# Substitutions at an antibody interface with a cyanobacterial copper metallochaperone

A surface rich in small and polar residues gives an antibody little hydrophobic area to bury, and each polar group that is covered needs compensation for the water it loses. This was the problem posed by a copper-binding metallochaperone from Cyanophyceae, whose site combined helical segments with neighbouring loops.

Target sequence: MEFTITVPTIACEVCGQTITKAIQNHDQKAQVAVDIPSKVVSIQTTLSETALKNIITEAGHTPA

Starting antibody Fv: VH: QVQLQQSGPRLVRPSQTLSLTCAISGDSVTSSAALWNWIRQSPSRGLEWLGYTIYLDNWNNDYAVSVKSRITVNPDTSRNQFTLQLNSVTPEDTALYYCARWFGAYPFLYWGQGTLVTVSS VL: QSALTQPASVSGSPGQSITISCTGTSSNVGDNDAVSWYQQHPDKAPKVLLYYVNKRPSGVSSRFSGSKSGNTASLTISGLQAEDQADYHCSSDSSTSFVVFGGGTKLTVL

The two are predicted to dock like this:
Amino acid sequence: MEFTITVPTIACEVCGQTITKAIQNHDQKAQVAVDIPSKVVSIQTTLSETALKNIITEAGHTPA
Amino acid sequence: QVQLQQSGPRLVRPSQTLSLTCAISGDSVTSSAALWNWIRQSPSRGLEWLGYTIYLDNWNNDYAVSVKSRITVNPDTSRNQFTLQLNSVTPEDTALYYCARWFGAYPFLYWGQGTLVTVSS
Amino acid sequence: QSALTQPASVSGSPGQSITISCTGTSSNVGDNDAVSWYQQHPDKAPKVLLYYVNKRPSGVSSRFSGSKSGNTASLTISGLQAEDQADYHCSSDSSTSFVVFGGGTKLTVL
């Protein structure tokens, strides 16, 4: 499954890295790409969109 | 419940190294999404961010341009703390130094008590 | 020079509303919502009042509110109280720094 999630609280490279790590802690094979200017996270994973949003929230960010 | 306790000398001679320690309770220095920062405050410059360390499979650091050539922020997982090392200090480095935790998108909610460091002969 | 410009001082009487400004550029304020506000009483560490322009952490009074227009973010304190007398700092990020702070504003309650 492929997802695109806007995360308005992304401001810098380290924000993208912490979100990527949080997702990969739940799915080690997830492929995650973060576009800092657009604040969009693109994910290939077996996780649901609801699970992804919860993971991002637990990492201290706010998904749209 | 996160608490940050600072320690270190209050007087440092010019050209020496300023070293401060921030001990963490209620969280781990390797905690996901936590950035462990140093900030200083002086009458002439106000609040000034200096740098952080974060654990992302390996330790990653970022430093303010103004101090980048002289600063190191080092984690210590065994003591659950992190340190500031600022080399070759001058009297312009005299300031009140704080450690602070940044988590995800939340700004600095947790600060140490502050350490006033004087750089003087 | 601070990258974020605040007035050096502001004053008000108990019960009034006051506004403190924080002016930057399009990159650190205008097109950037990562603006935060801190209150600092003498001999104390700063305390977060607002983040992301207008979001209030748990335990912060609703008397503190935030807004942004153009390249200026604003902190408004309504129902001014004596305990509001403190220094106020805005912050944002920039292309060269994880965090940049404004020069600070001393609020006096008369």
């Amino acid at each position: 499954m492929e997802f695109t999630i806007t995360v308005p609280t992304i401001a810098c490279e380290v924000c993208g890295q912490t979100i990527t790590k949080a997702i990969q802690n739940h799915d080690q094979k997830a492929q995650v790409a973060v576009d800092i200017p657009s604040k969009v996270v693109s994910i290939q994973t077996t996780l649901s969109e609801t699970a992804l949003k919860n993971i991002i929230t637990e990492a201290g960010h706010t998904p749209a | 419940q996160v608490q940050l306790q600072q320690s270190g000398p209050r007087l440092v001679r010019p050209s020496q190294t300023l070293s401060l320690t921030c001990a963490i309770s209620g969280d781990s220095v390797t905690s996901s999404a936590a950035l462990w920062n140093w900030i200083r405050q002086s009458p002439s410059r106000g609040l000034e961010w200096l740098g952080y360390t974060i654990y992302l499979d390996n330790w990653n650091n970022d430093y303010a341009v103004s101090v980048k050539s002289r600063i190191t922020v080092n984690p210590d997982t065994s003591r659950n703390q992190f340190t500031l090392q600022l080399n070759s200090v001058t009297p312009e480095d005299t300031a009140l130094y704080y450690c602070a935790r940044w988590f995800g998108a939340y700004p600095f909610l947790y600060w140490g008590q502050g350490t006033l460091v004087t750089v003087s002969s | 020079q601070s990258a974020l410009t605040q007035p050096a001082s502001v004053s008000g009487s108990p019960g009034q509303s006051i506004t403190i400004s924080c002016t930057g550029t399009s990159s650190n304020v205008g097109d950037n919502d990562a603006v935060s506000w801190y209150q600092q009483h003498p001999d104390k560490a700063p305390k977060v009042l607002l983040y992301y322009v207008n979001k209030r952490p748990s335990g912060v009074s609703s008397r503190f509110s935030g807004s942004k227009s153009g390249n200026t973010a604003s902190l408004t304190i309504s129902g001014l109280q004596a305990e509001d007398q403190a220094d106020y700092h805005c912050s944002s990020d920039s292309s060269t720094s994880f965090v940049v702070f404004g020069g600070g504003t001393k609020l006096t309650v008369l």

All structures and changes in binding were computed, and none was measured experimentally. Antibody residues carry the prefix H: or L: for the heavy or light chain and are numbered sequentially along each; unprefixed residues belong to the target.

In the starting model, H:A33 of CDR-H1 lay against T18 and A59, while H:L35 and H:I54 shared V14. In CDR-H2, H:L56 covered Q17 and T18, and H:D57 formed a salt bridge with K21. CDR-H3 met T9 and the stretch from A59 to H61. The light chain contributed L:Y52 at T9 and L:F98 at C12.

## Step 1: H:Y52R + H:L56I

With H:Y52R + H:L56I, the complex was predicted to be much less stable than the starting one. H:Y52 had only grazed V14, whereas H:L56 had rested on Q17 and T18. The variant could not be placed reliably, and the effects of a new charge and altered branching could not be separated.

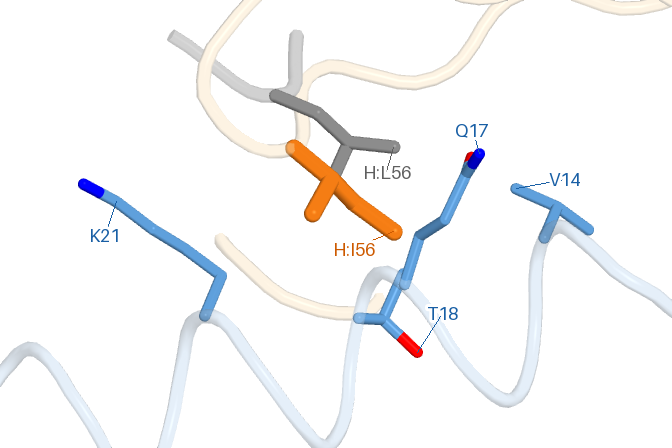
H:L56I overlaid on the earlier pose near V14, Q17, T18 and K21, with the old side chain gray, the new one orange and target residues blue. Throughout, dashed lines are the polar contacts of just the one model drawn; the text counts only contacts that most of the models share.

## Step 2: H:L56N + H:G104F

There was reason to expect much weaker binding from H:L56N + H:G104F. An amide replaced the leucine covering Q17 and T18, and a ring replaced the glycine skimming A59, G60 and H61. No dependable pose emerged; lost hydrophobic contact and crowding were both plausible causes.

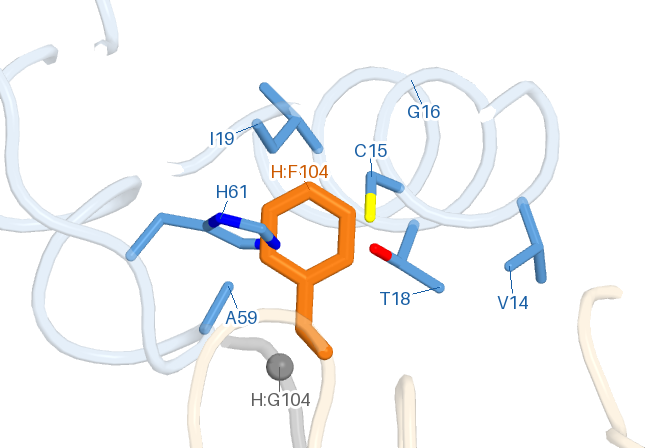
H:G104F overlaid on the earlier pose, with V14, T18, I19, A59 and H61.

## Step 3: L:S97E

L:S97E had essentially no predicted effect and was not retained. Neither serine nor glutamate made a persistent target contact from this CDR-L3 position, so the added charge apparently had no partner.

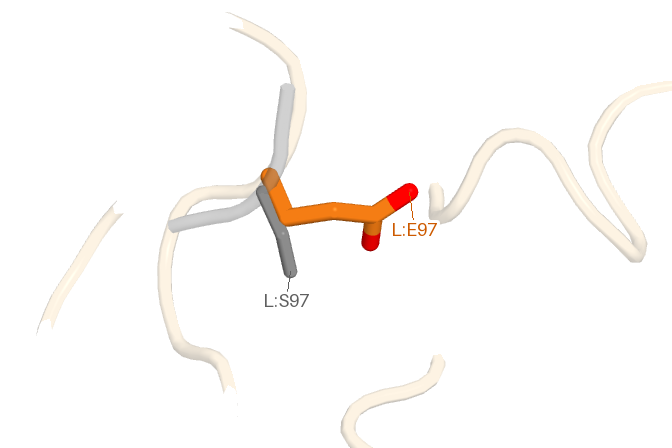
L:S97E, with no target residue near enough to be drawn.

## Step 4: H:D57L + H:Y106I

On acquiring H:D57L + H:Y106I, the antibody was expected to form a far less stable complex. Leucine could not reproduce the salt bridge to K21, and isoleucine lacked the flat ring of the tyrosine that had lain against G60. Either loss might have mattered, but the bound arrangement was uncertain.

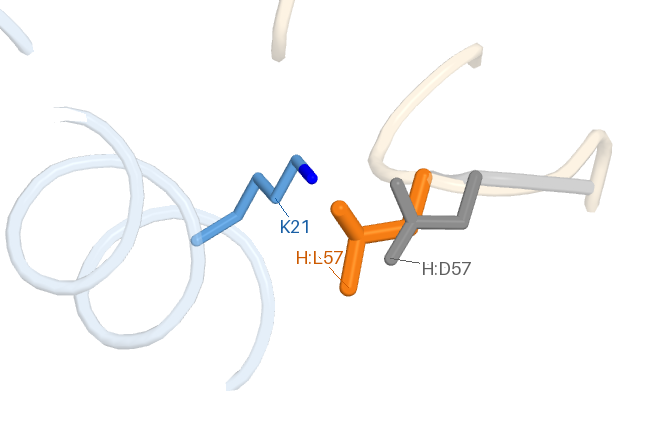
H:D57L overlaid on the earlier pose beside K21.

## Step 5: H:G104W

H:G104W alone was predicted to weaken binding greatly. Glycine had made only glancing contact with A59, G60 and H61, and the tryptophan variant had no credible placement. The absence of a side chain may have been what allowed CDR-H3 to approach this stretch.

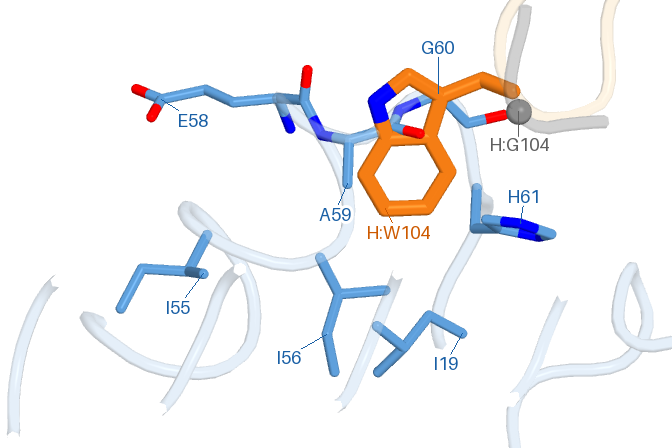
H:G104W overlaid on the earlier pose, with I19, I55, A59, G60 and H61.

## Step 6: H:S32L + H:A33S

H:S32L + H:A33S was computed to be favorable and became the running best. Where H:S32 had made no lasting contact, leucine reached T18, K21 and A22, whose methyl and methylene groups offered a nonpolar patch along the helix. H:S33 gave up alanine's contact with T18 but stayed against A59 and hydrogen-bonded to its backbone. Elsewhere, H:A105 lost contact with H61. The gain could not be assigned to either substitution alone.

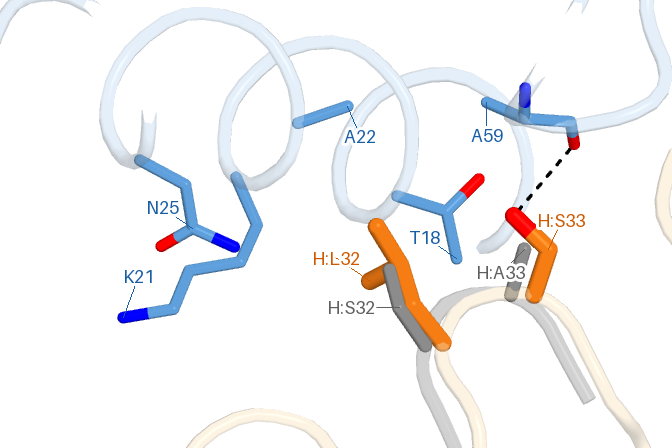
H:S32L + H:A33S with T18, K21, A22, N25 and A59.

## Step 7: H:G104T

With H:G104T, the modelled complex was far less stable than the running best. Glycine's light contact with A59 through H61 gave way to an uncertain pose. Threonine is much smaller than tryptophan, suggesting that the position lacked room for even a modest side chain or required glycine's backbone freedom.

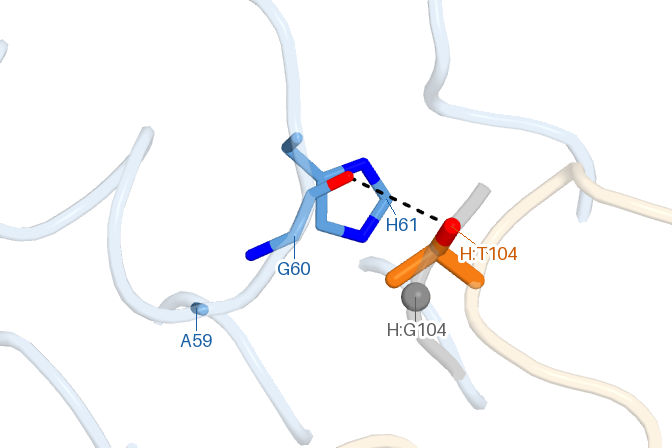
H:G104T beside A59, G60 and H61.

## Step 8: H:S33R + H:G104P

Much weaker binding was expected from H:S33R + H:G104P. Arginine touched A59 and G60 without serine's hydrogen bond, proline lay on G60 and H61, and the pose shifted. H:W102 gained A11 and C15, and L:D93 formed a salt bridge with K39, but H:L32 left K21 and A22, and H:F103 left A59. The new contacts apparently did not compensate for the disrupted ones.

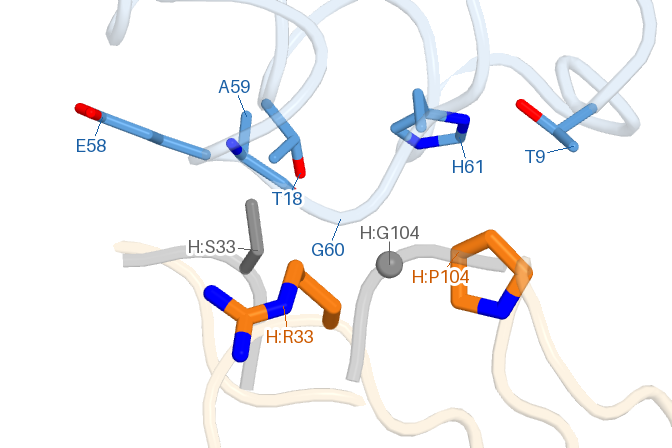
H:S33R + H:G104P with T9, T18 and E58 through H61.

## Step 9: H:F103Q

The prediction for H:F103Q was strongly unfavorable. Phenylalanine had covered A59 and G60, whereas the glutamine variant could not be positioned with confidence. Such small residues leave the backbone accessible, and a flat hydrophobic ring probably suited that surface better than a flexible amide.

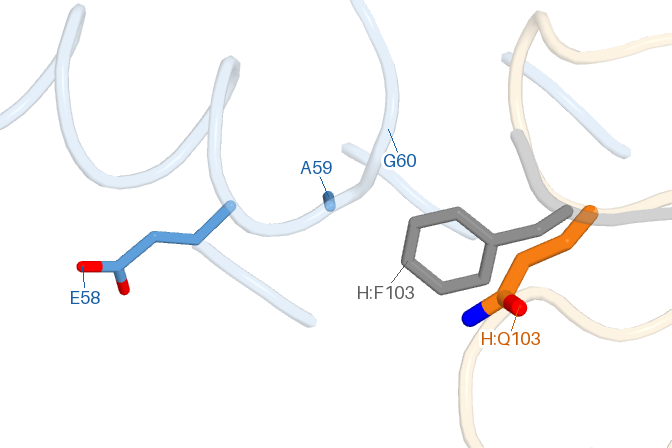
H:F103Q beside E58, A59 and G60.

## Step 10: H:L56I + H:G104Y

An antibody carrying H:L56I + H:G104Y was predicted to form a much less stable complex. No reliable pose showed what became of the contacts at Q17 and T18 or along A59 through H61. Replacing glycine was the likelier cause given steps 5 and 7, although this pair did not isolate it.

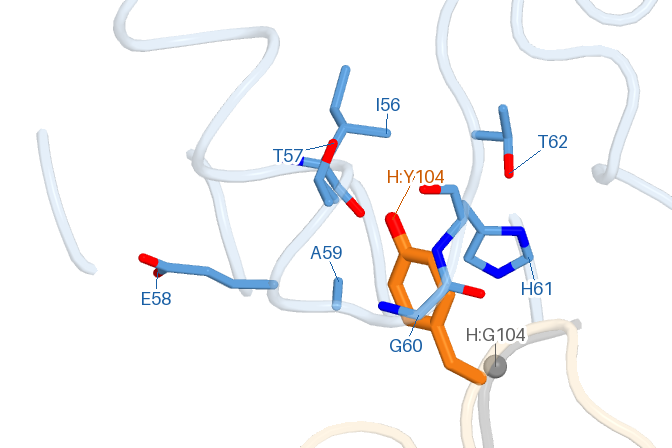
H:G104Y overlaid on the earlier pose, with I56 through T62.

## Step 11: H:S33W

There was reason to expect H:S33W to weaken binding sharply. Serine had fitted against A59 and bonded to its backbone; with tryptophan, no trustworthy arrangement was found. The indole was probably too large for the space beside A59.

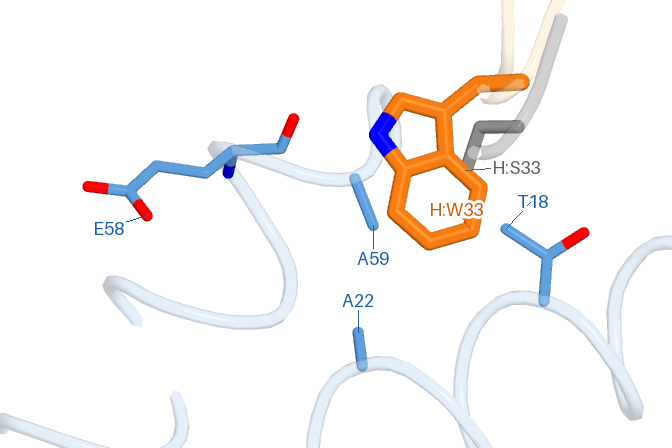
H:S33W with T18, A22, E58 and A59.

## Step 12: H:G104Y + H:A105N

H:G104Y + H:A105N was computed to be highly unfavorable. Next to the glycine skirting A59 through H61, H:A105 had touched T9 and made a backbone-to-backbone hydrogen bond with G60. Enlarging both residues may have held the two backbones apart, although the pose was too uncertain to show this.

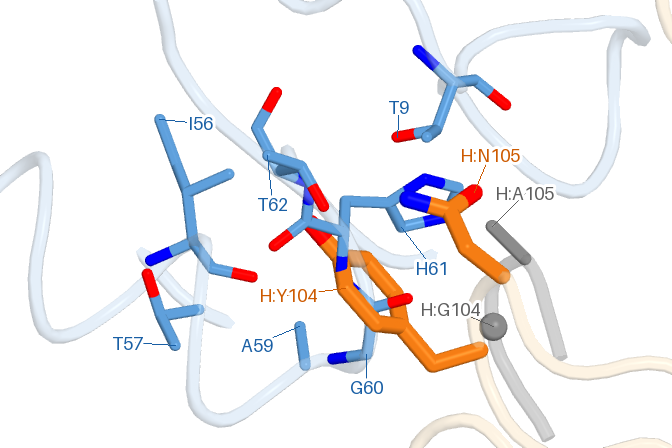
H:G104Y + H:A105N overlaid on the earlier pose, with T9 and A59 through T62.

## Step 13: H:L56N + H:A105Q

With H:L56N + H:A105Q, the expected stability of the complex fell steeply. Polar amides replaced the leucine on Q17 and T18 and the alanine on T9, leaving no convincing pose. Because H:G104 was intact, at least one of these two positions also appeared sensitive, perhaps to the cost of burying an amide.

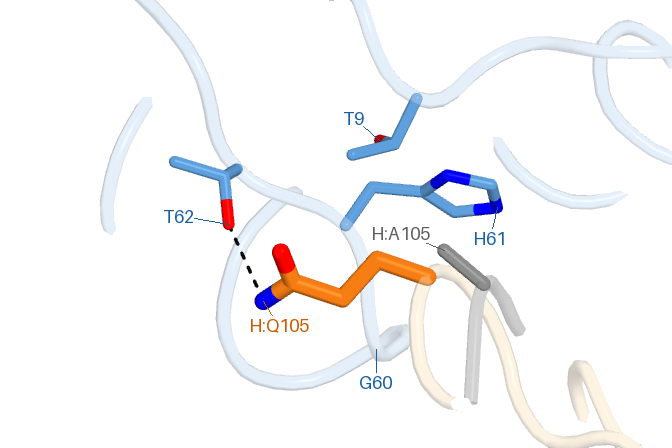
H:A105Q with T9, G60, H61 and T62.

## Step 14: H:L56I

H:L56I on its own was predicted to strengthen binding and joined the running best. Isoleucine contacted Q17 and T18 just as leucine had, so the contacts did not explain the gain; its branching may have given a closer fit. In retrospect, this pointed to H:G104Y as the liability in step 10 and, less securely because the background differed, to H:Y52R in step 1.

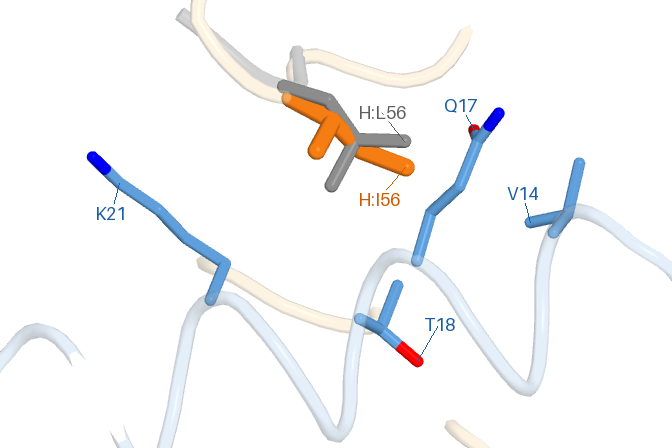
H:L56I with V14, Q17, T18 and K21.

## Step 15: H:I56T

H:I56T was strongly unfavorable in the model. Threonine kept Q17 but lost T18. H:N60 gained a hydrogen bond to Q17, yet H:D57 no longer packed against K21 and L:Y52 lost its bond to the T9 backbone. Since threonine is also β-branched, the position seemed to need hydrophobic bulk as well as shape.

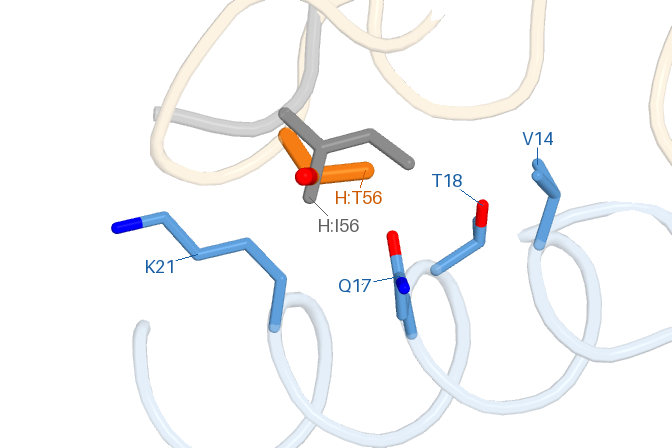
H:I56T with V14, Q17, T18 and K21.

## Step 16: H:L35F + H:N60Q

Once the antibody acquired H:L35F + H:N60Q, the complex was predicted to be more stable, and both substitutions were carried forward. H:L35 had by then ceased to contact the target consistently, whereas the larger phenylalanine reached V14. H:N60 had only brushed Q17, whereas glutamine, one methylene longer, hydrogen-bonded to it. L:Y52 lost its bond to the T9 backbone. Greater reach at either position, or both, could have produced the net gain.

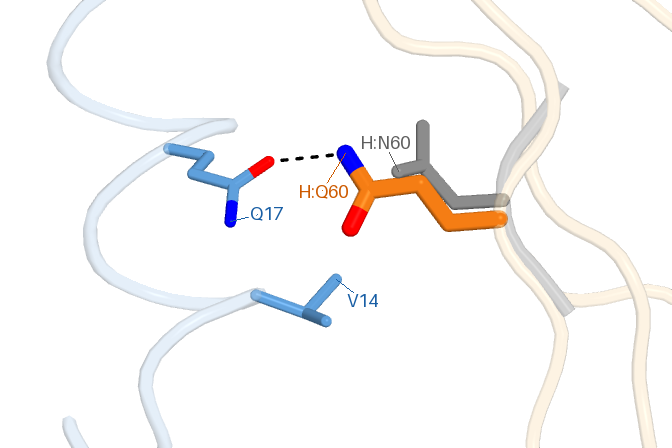
H:N60Q beside V14 and Q17.

## Step 17: H:S33G

H:S33G was expected to make binding neither appreciably stronger nor weaker, and serine was kept. Glycine gave up both the packing and the hydrogen bond at A59 and merely grazed T18. That bond therefore seemed to contribute little in this background, with small size mattering more.

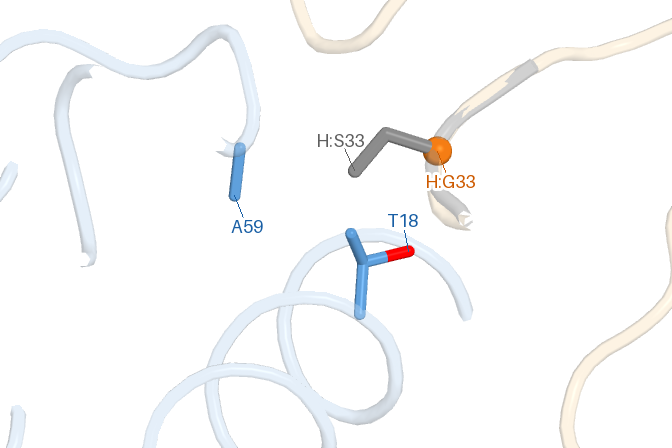
H:S33G beside T18 and A59.

## The resulting design and the preferences of the site

The best design overall carried H:S32L + H:A33S + H:L35F + H:L56I + H:N60Q. Its interface was modelled with confidence, and its predicted binding was far better than that of the starting antibody.

Final sequence: VH: QVQLQQSGPRLVRPSQTLSLTCAISGDSVTSLSAFWNWIRQSPSRGLEWLGYTIYIDNWQNDYAVSVKSRITVNPDTSRNQFTLQLNSVTPEDTALYYCARWFGAYPFLYWGQGTLVTVSS VL: QSALTQPASVSGSPGQSITISCTGTSSNVGDNDAVSWYQQHPDKAPKVLLYYVNKRPSGVSSRFSGSKSGNTASLTISGLQAEDQADYHCSSDSSTSFVVFGGGTKLTVL

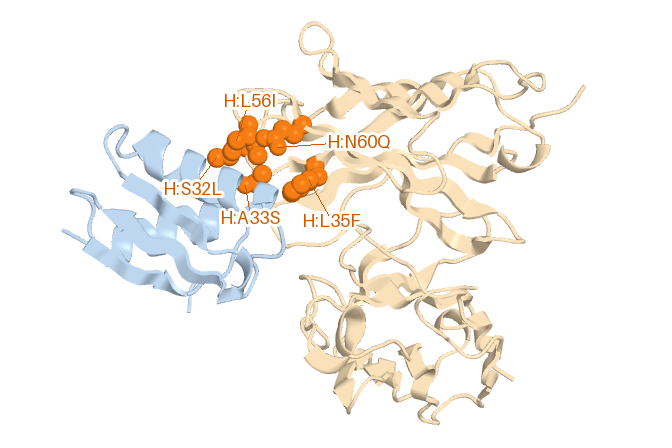
The whole final complex, with the target pale blue, the antibody pale orange and side chains that differ from the start as orange spheres.

Along the target helix, the predictions favored hydrophobic side chains: H:F35 and H:I54 on V14, H:I56 on Q17, T18 and K21, and H:L32 on T18, K21 and A22. Polar partners accompanied them, with H:D57 pairing with K21 and H:Q60 bonding to Q17. Of these choices, only H:I56 was tested in isolation.

Around A59 and G60, they favored a close approach, with a small residue at H:33, glycine at H:104 and the aromatic H:F103. H:Y106 also lay on G60, while H:A105 bonded to that residue's backbone and shared T9 with L:Y52. The predictions argued most clearly against replacing H:G104, placing a bulky residue at H:33, or making H:56 or H:103 polar.